The target is a DUF4412 domain-containing protein from the Bacteroidota/Chlorobiota group.

Target sequence: MRIRLFILGTIAAMLLSCGQKADKNSSNPDATAKEIAQEIADTKSYYIEYKTTMDMQGMKSTSVSKQWIDIKNDRLVMETETENEMMGQKTKESALTIGKDGYTYVISLTNKTGLKMKSDGNEEDPMDNIKPDDNETFRQMIEKEGGKIIGNEDFLGKNCIVIEMTSEGTTMKMWYYKGIPLKMTSDAYVMEAVKFEEGISIPDSKLEIPEDITISEMPVMN

Starting minibinder: MEILIRYNEILAESDDDELTDILIHATVIPSDPDVSDEMKKEMRTLSRALAKINLVFLRKGKNA

A model of the two together, with the target as the first chain:
């Protein structure tokens, strides 16, 4: 498939959390996953705005990603503006991702093209998801994925768990507040939340698919 | 919550690099002729790692 979408260097970091009553548990890496999970399941809507910078191999990229996440209604909107510079050449790109009605639309506003994917729950066998260890700590779950909790650090006025992970020769650090990444760094990449607001709704106008976009539909993904 | 989980599942688990690059962001990867395979691989590595950690939280929240 030849979709000419420019994908900027912002890593999609979409997570839930609006737990009001589990602040101590969410910053305690030795709390059990079950103790945190109800707060995550009760997550409401939030807005998060990320600023990213990337400087790799002669390319410089900066972006702002504005994300409205509505866990309860299974909707999301991400608006991203990016400026790239390579060999003295600057480009600007504008992108839009909309999740609603069991679909995700990934749109280049610059190129006026988009991709539509079915993204409601894949019909996985429930047995694949029935083996959680209710006594497993958050630290243990992160370690199984190859991460290492290296401490706590305040960021944006929130106490975050800091996770370090090395994969394929790249070492990165991630700052998580109640399951939401507020910051991520590697040698060449920085992502920081600059605004985080809980309890907001997605404006209805932001959920509208622009009419002048040529959208290709993808088959259901495995 | 299903859309968000599925988005992160593709980033963490798909072996379709073109689809993964499309989803890595609403942000632009530099055009194909000008972007090294090493830069694209680095972005996929970063995205996969973040998505794996995101899924730890998201899947627990779904099953709570």
């Amino acid at each position: 498939m030849r979709i000419r979408l420019f994908i900027l260097g912002t890593i999609a970091a979409m997570l839930l959390s609006c737990g009001q009553k589990a602040d101590k548990n969410s910053s305690n890496p030795d709390a059990t996953a079950k103790e945190i999970a109800q707060e995550i399941a009760d997550t409401k809507s939030y807005y998060i705005e990320y600023k990213t910078t990337m400087d790799m191999q002669g390319m410089k990229s900066t972006s702002v990603s504005k994300q409205w996440i509505d866990i309860k209604n299974d909707r999301l909107v991400m608006e991203t503006e990016t400026e790239n510079e390579m060999m003295g050449q600057k480009t600007k790109e504008s992108a839009l991702t909309i999740g609603k009605d069991g679909y995700t639309y990934v749109i280049s506003l610059t190129n006026k093209t988009g991709l539509k994917m079915k993204s409601d729950g894949n019909e996985e066998d429930p047995m694949d998801n029935i083996k959680p260890d209710d006594n497993e700590t958050f630290r243990q779950m992160i370690e199984k994925e190859g991460g290492k909790i290296i401490g706590n650090e305040d960021f944006l006025g929130k106490n975050c768990i800091v996770i370090e992970m090395t994969s394929e020769g790249t070492t990165m650090k991630m700052w998580y507040y109640k399951g939401i990444p507020l910051k991520m760094t590697s040698d060449a990449y920085v992502m920081e939340a600059v605004k985080f607001e809980e309890g907001i709704s997605i404006p209805d106008s932001k959920l509208e698919i622009p009419e002048d976009i040529t959208i290709s539909e993808m088959p259901v993904m495995n | 919550m299903e859309i968000l989980i599925r988005y992160n599942e593709i980033l963490a688990e798909s072996d379709d690099d073109e689809l993964t690059d499309i989803l890595i962001h609403a942000t632009v990867i530099p055009s194909d002729p000008d972007v090294s395979d090493e830069m694209k691989k680095e972005m996929r590595t970063l995205s996969r790692a973040l998505a794996k950690i995101n899924l730890v939280f998201l899947r627990k929240g779904k099953n709570a």

Every structure and effect on binding here is a computational prediction, not a measurement.

## Round 1: F57Y/K60Q

Following F57Y/K60Q, the target is predicted to be bound better than by the starting design. Both swaps sit in the binder's third helix. Y57 adds a hydroxyl and keeps the ring's contacts with target I40, F138, Y176 and G179. Q60 stays against target M141 and trades A33 for A37. A neutral amide may suit this nonpolar patch better than a charged lysine, but neither swap is tested alone, so the credit is shared. The pair is carried forward as the parent sequence.

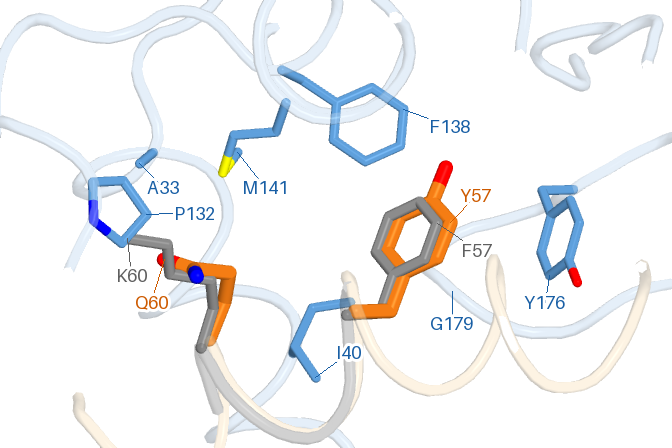
F57Y/K60Q near target A33, I40, F138, M141, Y176 and G179, with old side chains gray, new ones orange and target residues blue. Here and below, any dashes link polar atoms that lie close in one sampled model; the description keeps to bonds found in a majority of the models.

## Round 2: M39W

Flagging M39W: its predicted binding is probably indistinguishable from the parent's. In the third helix, tryptophan lies against target M54, M56 and M59, just as methionine does, although the binder shifts. These flexible methionines seem to accommodate a large ring without rewarding it. M39 stays.

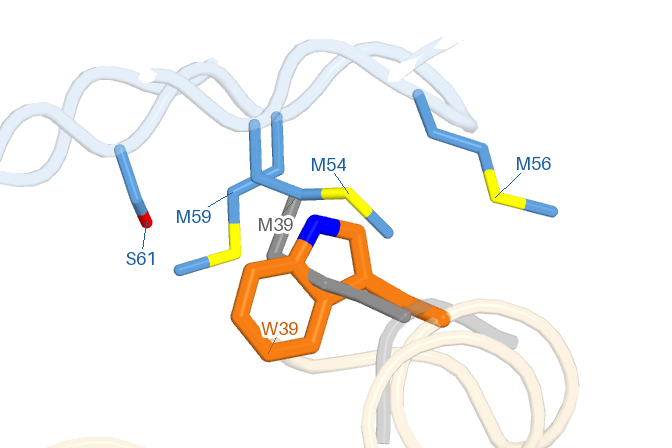
M39W beside target M54, M56 and M59.

## Round 3: I53V

The computed verdict on I53V is essentially unchanged binding. I53, also in the third helix, sits among target I142, I163, M165, M174 and Y176. Valine, one carbon shorter, loses M165 and keeps the rest as the binder repositions. This hydrophobic pocket appears to tolerate a small trim, but the parent keeps isoleucine.

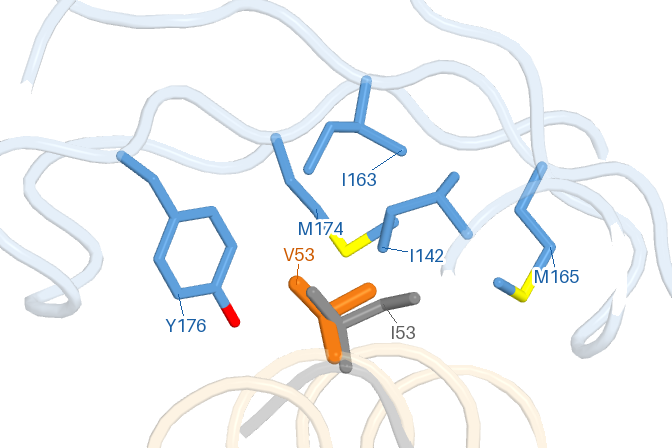
I53V among target I142, I163, M165, M174 and Y176.

## Round 4: E2K/I53V

The E2K/I53V variant is set against the parent, and its modelled binding is comparable. Position 2, in the binder's first helix, hydrogen-bonds to target D74 through its backbone, which may explain why reversing the charge matters little. The pose moves, and V53 now loses target I163 as well as M165. Neither swap is kept.

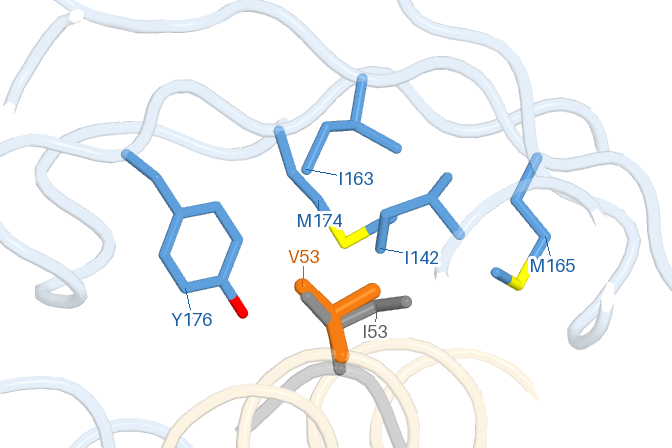
I53V from this pair, with target I142, I163, M165, M174 and Y176.

## Round 5: T27Y

Following T27Y, the target is expected to be bound about as well as by the parent. T27, in the loop after the binder's second helix, only grazes target T80, T82 and E93. Tyrosine rests against target G114 instead, while binder I22 loses target L115. The gain and loss may offset each other, and T27 remains.

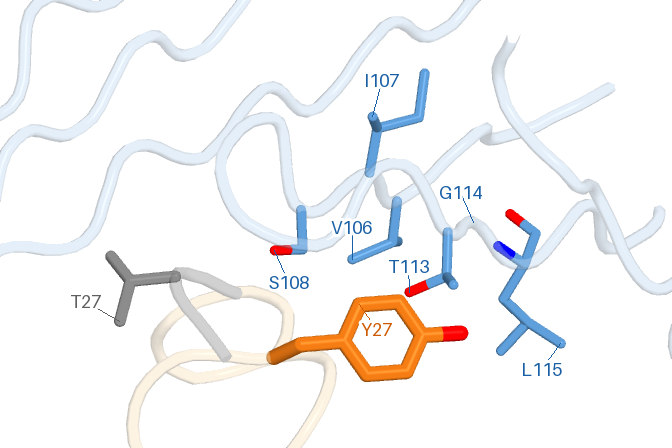
T27Y near target T113, G114 and L115, with the old binder laid onto the new pose.

## Round 6: P33N/M43Y

P33N/M43Y is flagged as probably on a par with the parent in predicted binding. Loop position 33 stays marginal, brushing target E93 as proline and N84 as asparagine. In the third helix, Y43 keeps methionine's contact with target M54, loses Y189 and hydrogen-bonds to S61 as the binder shifts. Exchanging packing for a polar contact brings no evident advantage, and the pair is dropped.

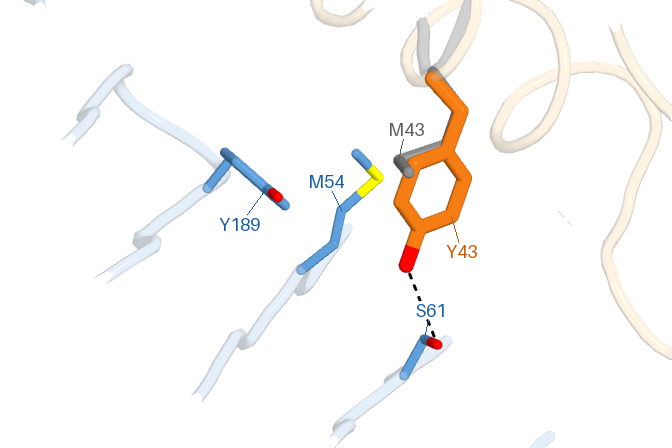
M43Y with target M54, S61 and Y189.

## Round 7: V56I

The predicted verdict on V56I is no real change in binding. Either side chain, late in the third helix, meets target F138, M141, I142 and E145. The extra carbon reaches no new partner, suggesting that valine already covers this mostly hydrophobic patch. V56 is retained.

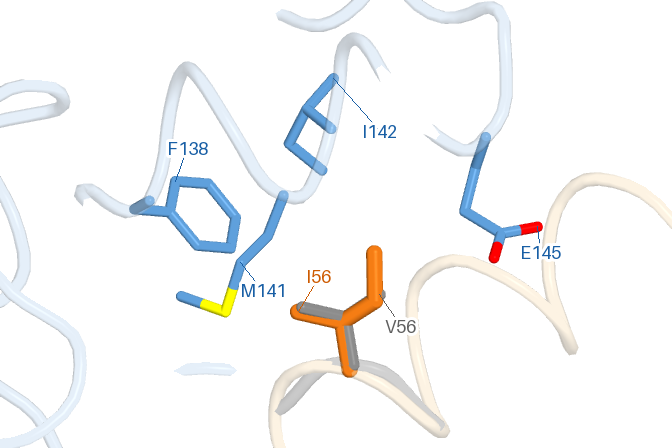
V56I against target F138, M141, I142 and E145.

## Round 8: V35S/R59Y

Set against the parent, V35S/R59Y shows similar computed binding. Loop position 35 only skims target M59, whether valine or serine. Binder R59, in the third helix, has no consistent partner, whereas tyrosine reaches target I130. The binder moves and gains other contacts, including a hydrogen bond from its A26 backbone to target T80, while its I22 leaves target L115. The contacts do not explain why these additions fail to help. The parent stands.

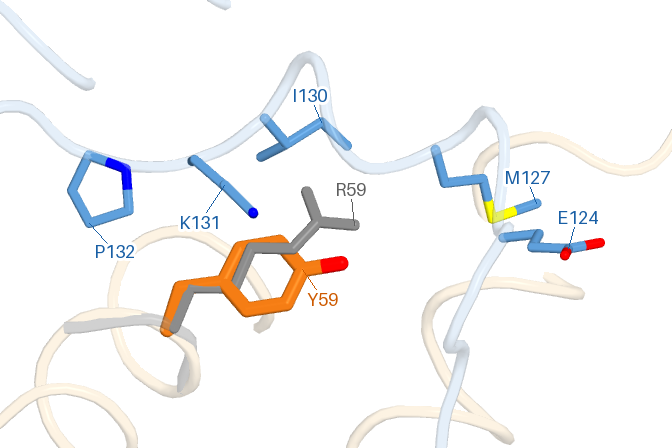
R59Y near target M127, I130, K131 and P132.

## Round 9: A49S

Following A49S, the target should be bound about as well as by the parent, according to the prediction. A49, midway along the third helix, rests on target M172. With a shift in pose, serine touches M165 as well. A small hydroxyl seems tolerable here, though methionines offer it little as hydrogen-bond partners. Alanine stays.

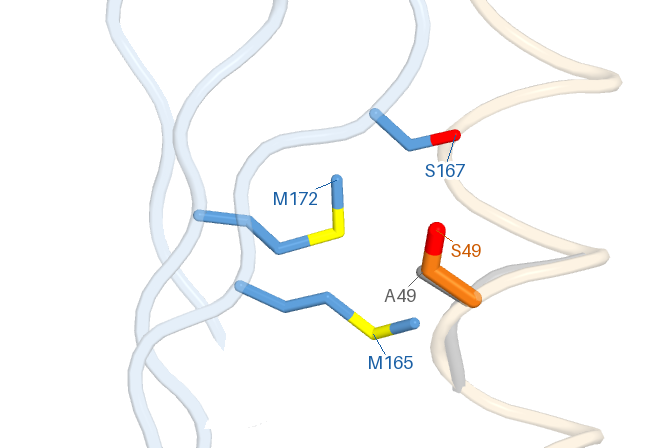
A49S beside target M165, S167 and M172.

## Round 10: L23K/Y57D

Flagging L23K/Y57D: it is predicted to bind far more loosely than the parent. In the parent, L23 of the second helix lies on target M117, and Y57 nestles among target I40, F138, Y176 and G179. The variant cannot be placed reliably, so its contacts are unknown. Both swaps put charges where hydrophobic packing was, and aspartate also removes a large ring. Burying charge is a plausible cause, but either swap or both could be responsible. Both are discarded.

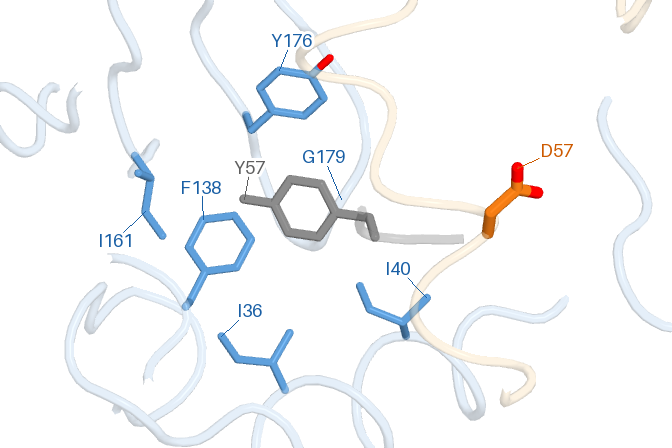
Y57D near target I40, F138, Y176 and G179, with the variant laid onto the earlier design's pose.

## Round 11: E2D/L23I

The modelled verdict on E2D/L23I is much the same binding as the parent's. D2 keeps the backbone hydrogen bond to target D74 and adds one to the backbone of target G121, but brings its negative charge close to D74. Those effects may cancel. I23 preserves leucine's hydrophobic contact with target M117. The pair is not adopted.

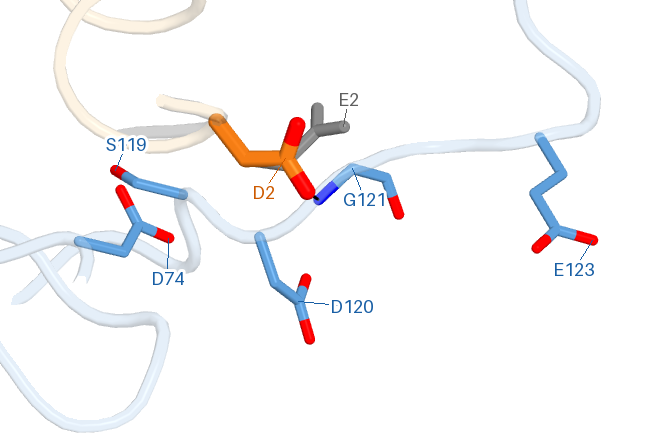
E2D with target D74, S119, D120 and G121.

## Round 12: L50I

When L50I is set against the parent, their predicted binding is hard to tell apart. L50, in the third helix, contacts target M174, Y176, P181 and M184. As the binder shifts, isoleucine loses the packing against Y176 but keeps the rest, along with a backbone hydrogen bond to that tyrosine. Hydrophobic bulk may matter more here than exact branching. L50 remains.

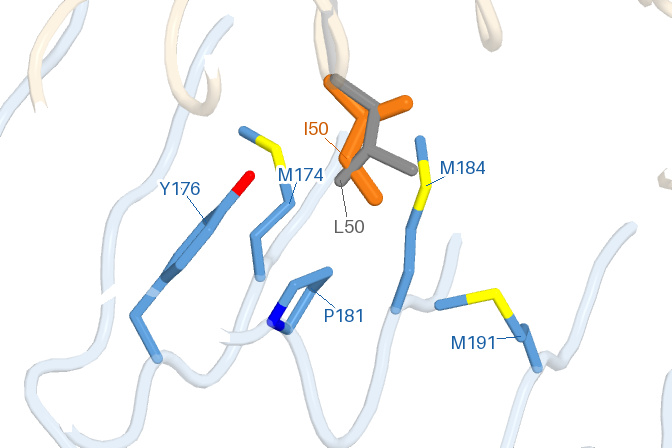
L50I among target M174, Y176, P181 and M184.

## Round 13: E2D/A64L

Following E2D/A64L, the target is predicted to be held about as well as by the parent. D2 again keeps its backbone bond to target D74 while crowding that residue's like charge, and now touches target D120 and G121. At the binder's C-terminus, leucine extends alanine's contact with target A37 to Q38. Packing at a loose chain end may be worth little. Neither swap is carried forward.

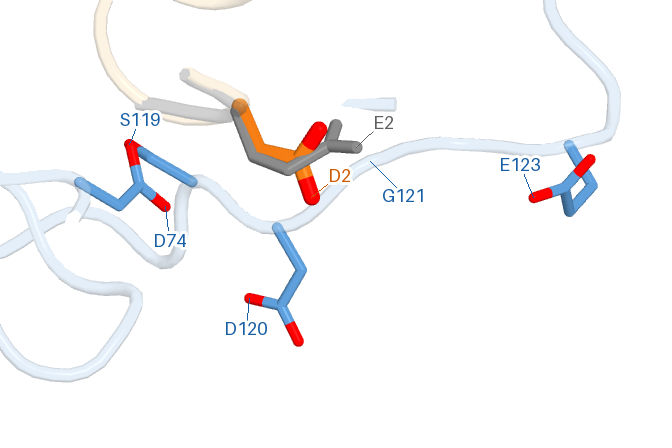
E2D from this pair, near target D74, D120 and G121.

## Round 14: E38R

E38R is flagged as probably level with the parent in computed binding. E38, early in the third helix, leans on target M56, whereas arginine only brushes target M56 and Q57. The binder shifts, with its P30 and D32 reaching target M59 and M86 and its M43 leaving target Y189. Neither charge has a charged partner here, which may explain the indifference. E38 stays.

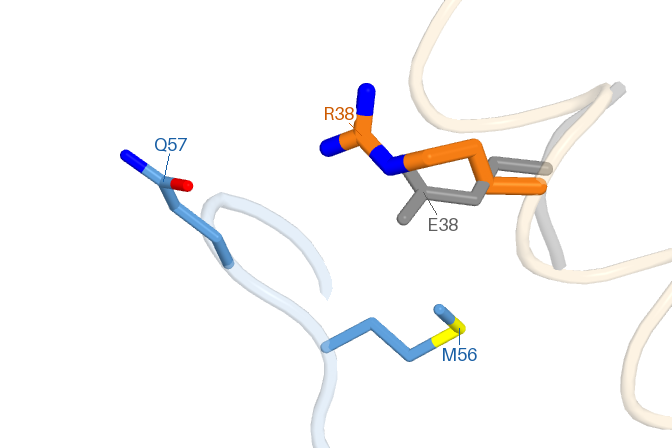
E38R near target M56 and Q57.

## Round 15: T45I

The predicted verdict on T45I is improved binding. T45, in the third helix, touches target S167 and hydrogen-bonds to E168. Isoleucine gives up that bond and packs against S167, E168 and T170. Polar residues have carbon surfaces too, and covering them may be worth more than a hydrogen bond that competes with water. The pose also changes, bringing binder Y7 onto target T104 and V106 while binder I22 leaves V106, so the gain may not be purely local. T45I is kept.

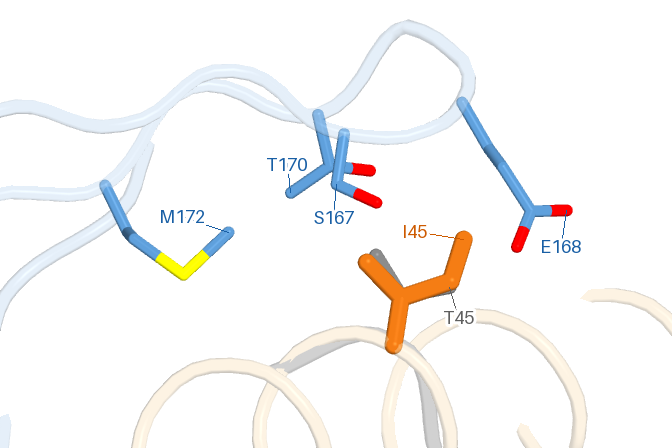
T45I against target S167, E168, T170 and M172.

## What the predictions favor

The best design overall carries T45I/F57Y/K60Q. It has a confidently modelled interface and is predicted to bind far better than the starting design.

Final sequence: MEILIRYNEILAESDDDELTDILIHATVIPSDPDVSDEMKKEMRILSRALAKINLVYLRQGKNA

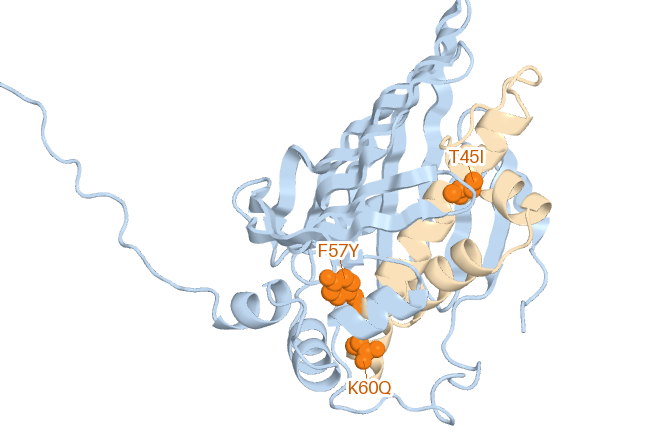
The final complex, with the target pale blue, the binder pale orange and the side chains changed from the start as orange spheres.

The predictions favor a hydrophobic face along the binder's third helix, laid against the target's methionine-rich strands and neighboring helices. Binder L46, L50, I53 and V56 supply aliphatic packing, and an aromatic ring at 57 sits by target I40, F138 and Y176. Isoleucine is preferred to threonine at 45, and tyrosine at 57 with glutamine at 60 is favored as a pair. Binder E42 and N54 add hydrogen bonds to target T170 and Y176.

Elsewhere, the binder's N-terminal backbone bonds to target D74, while its Y7, I10 and I22 cover target M117. Conservative swaps at binder positions 50, 53 and 56 are tolerated without predicted gain, as are charge reversals at 2 and 38. Extra contacts alone are no promise of improvement. The change to avoid is replacing the hydrophobic side chains at 23 and 57 together with charged ones.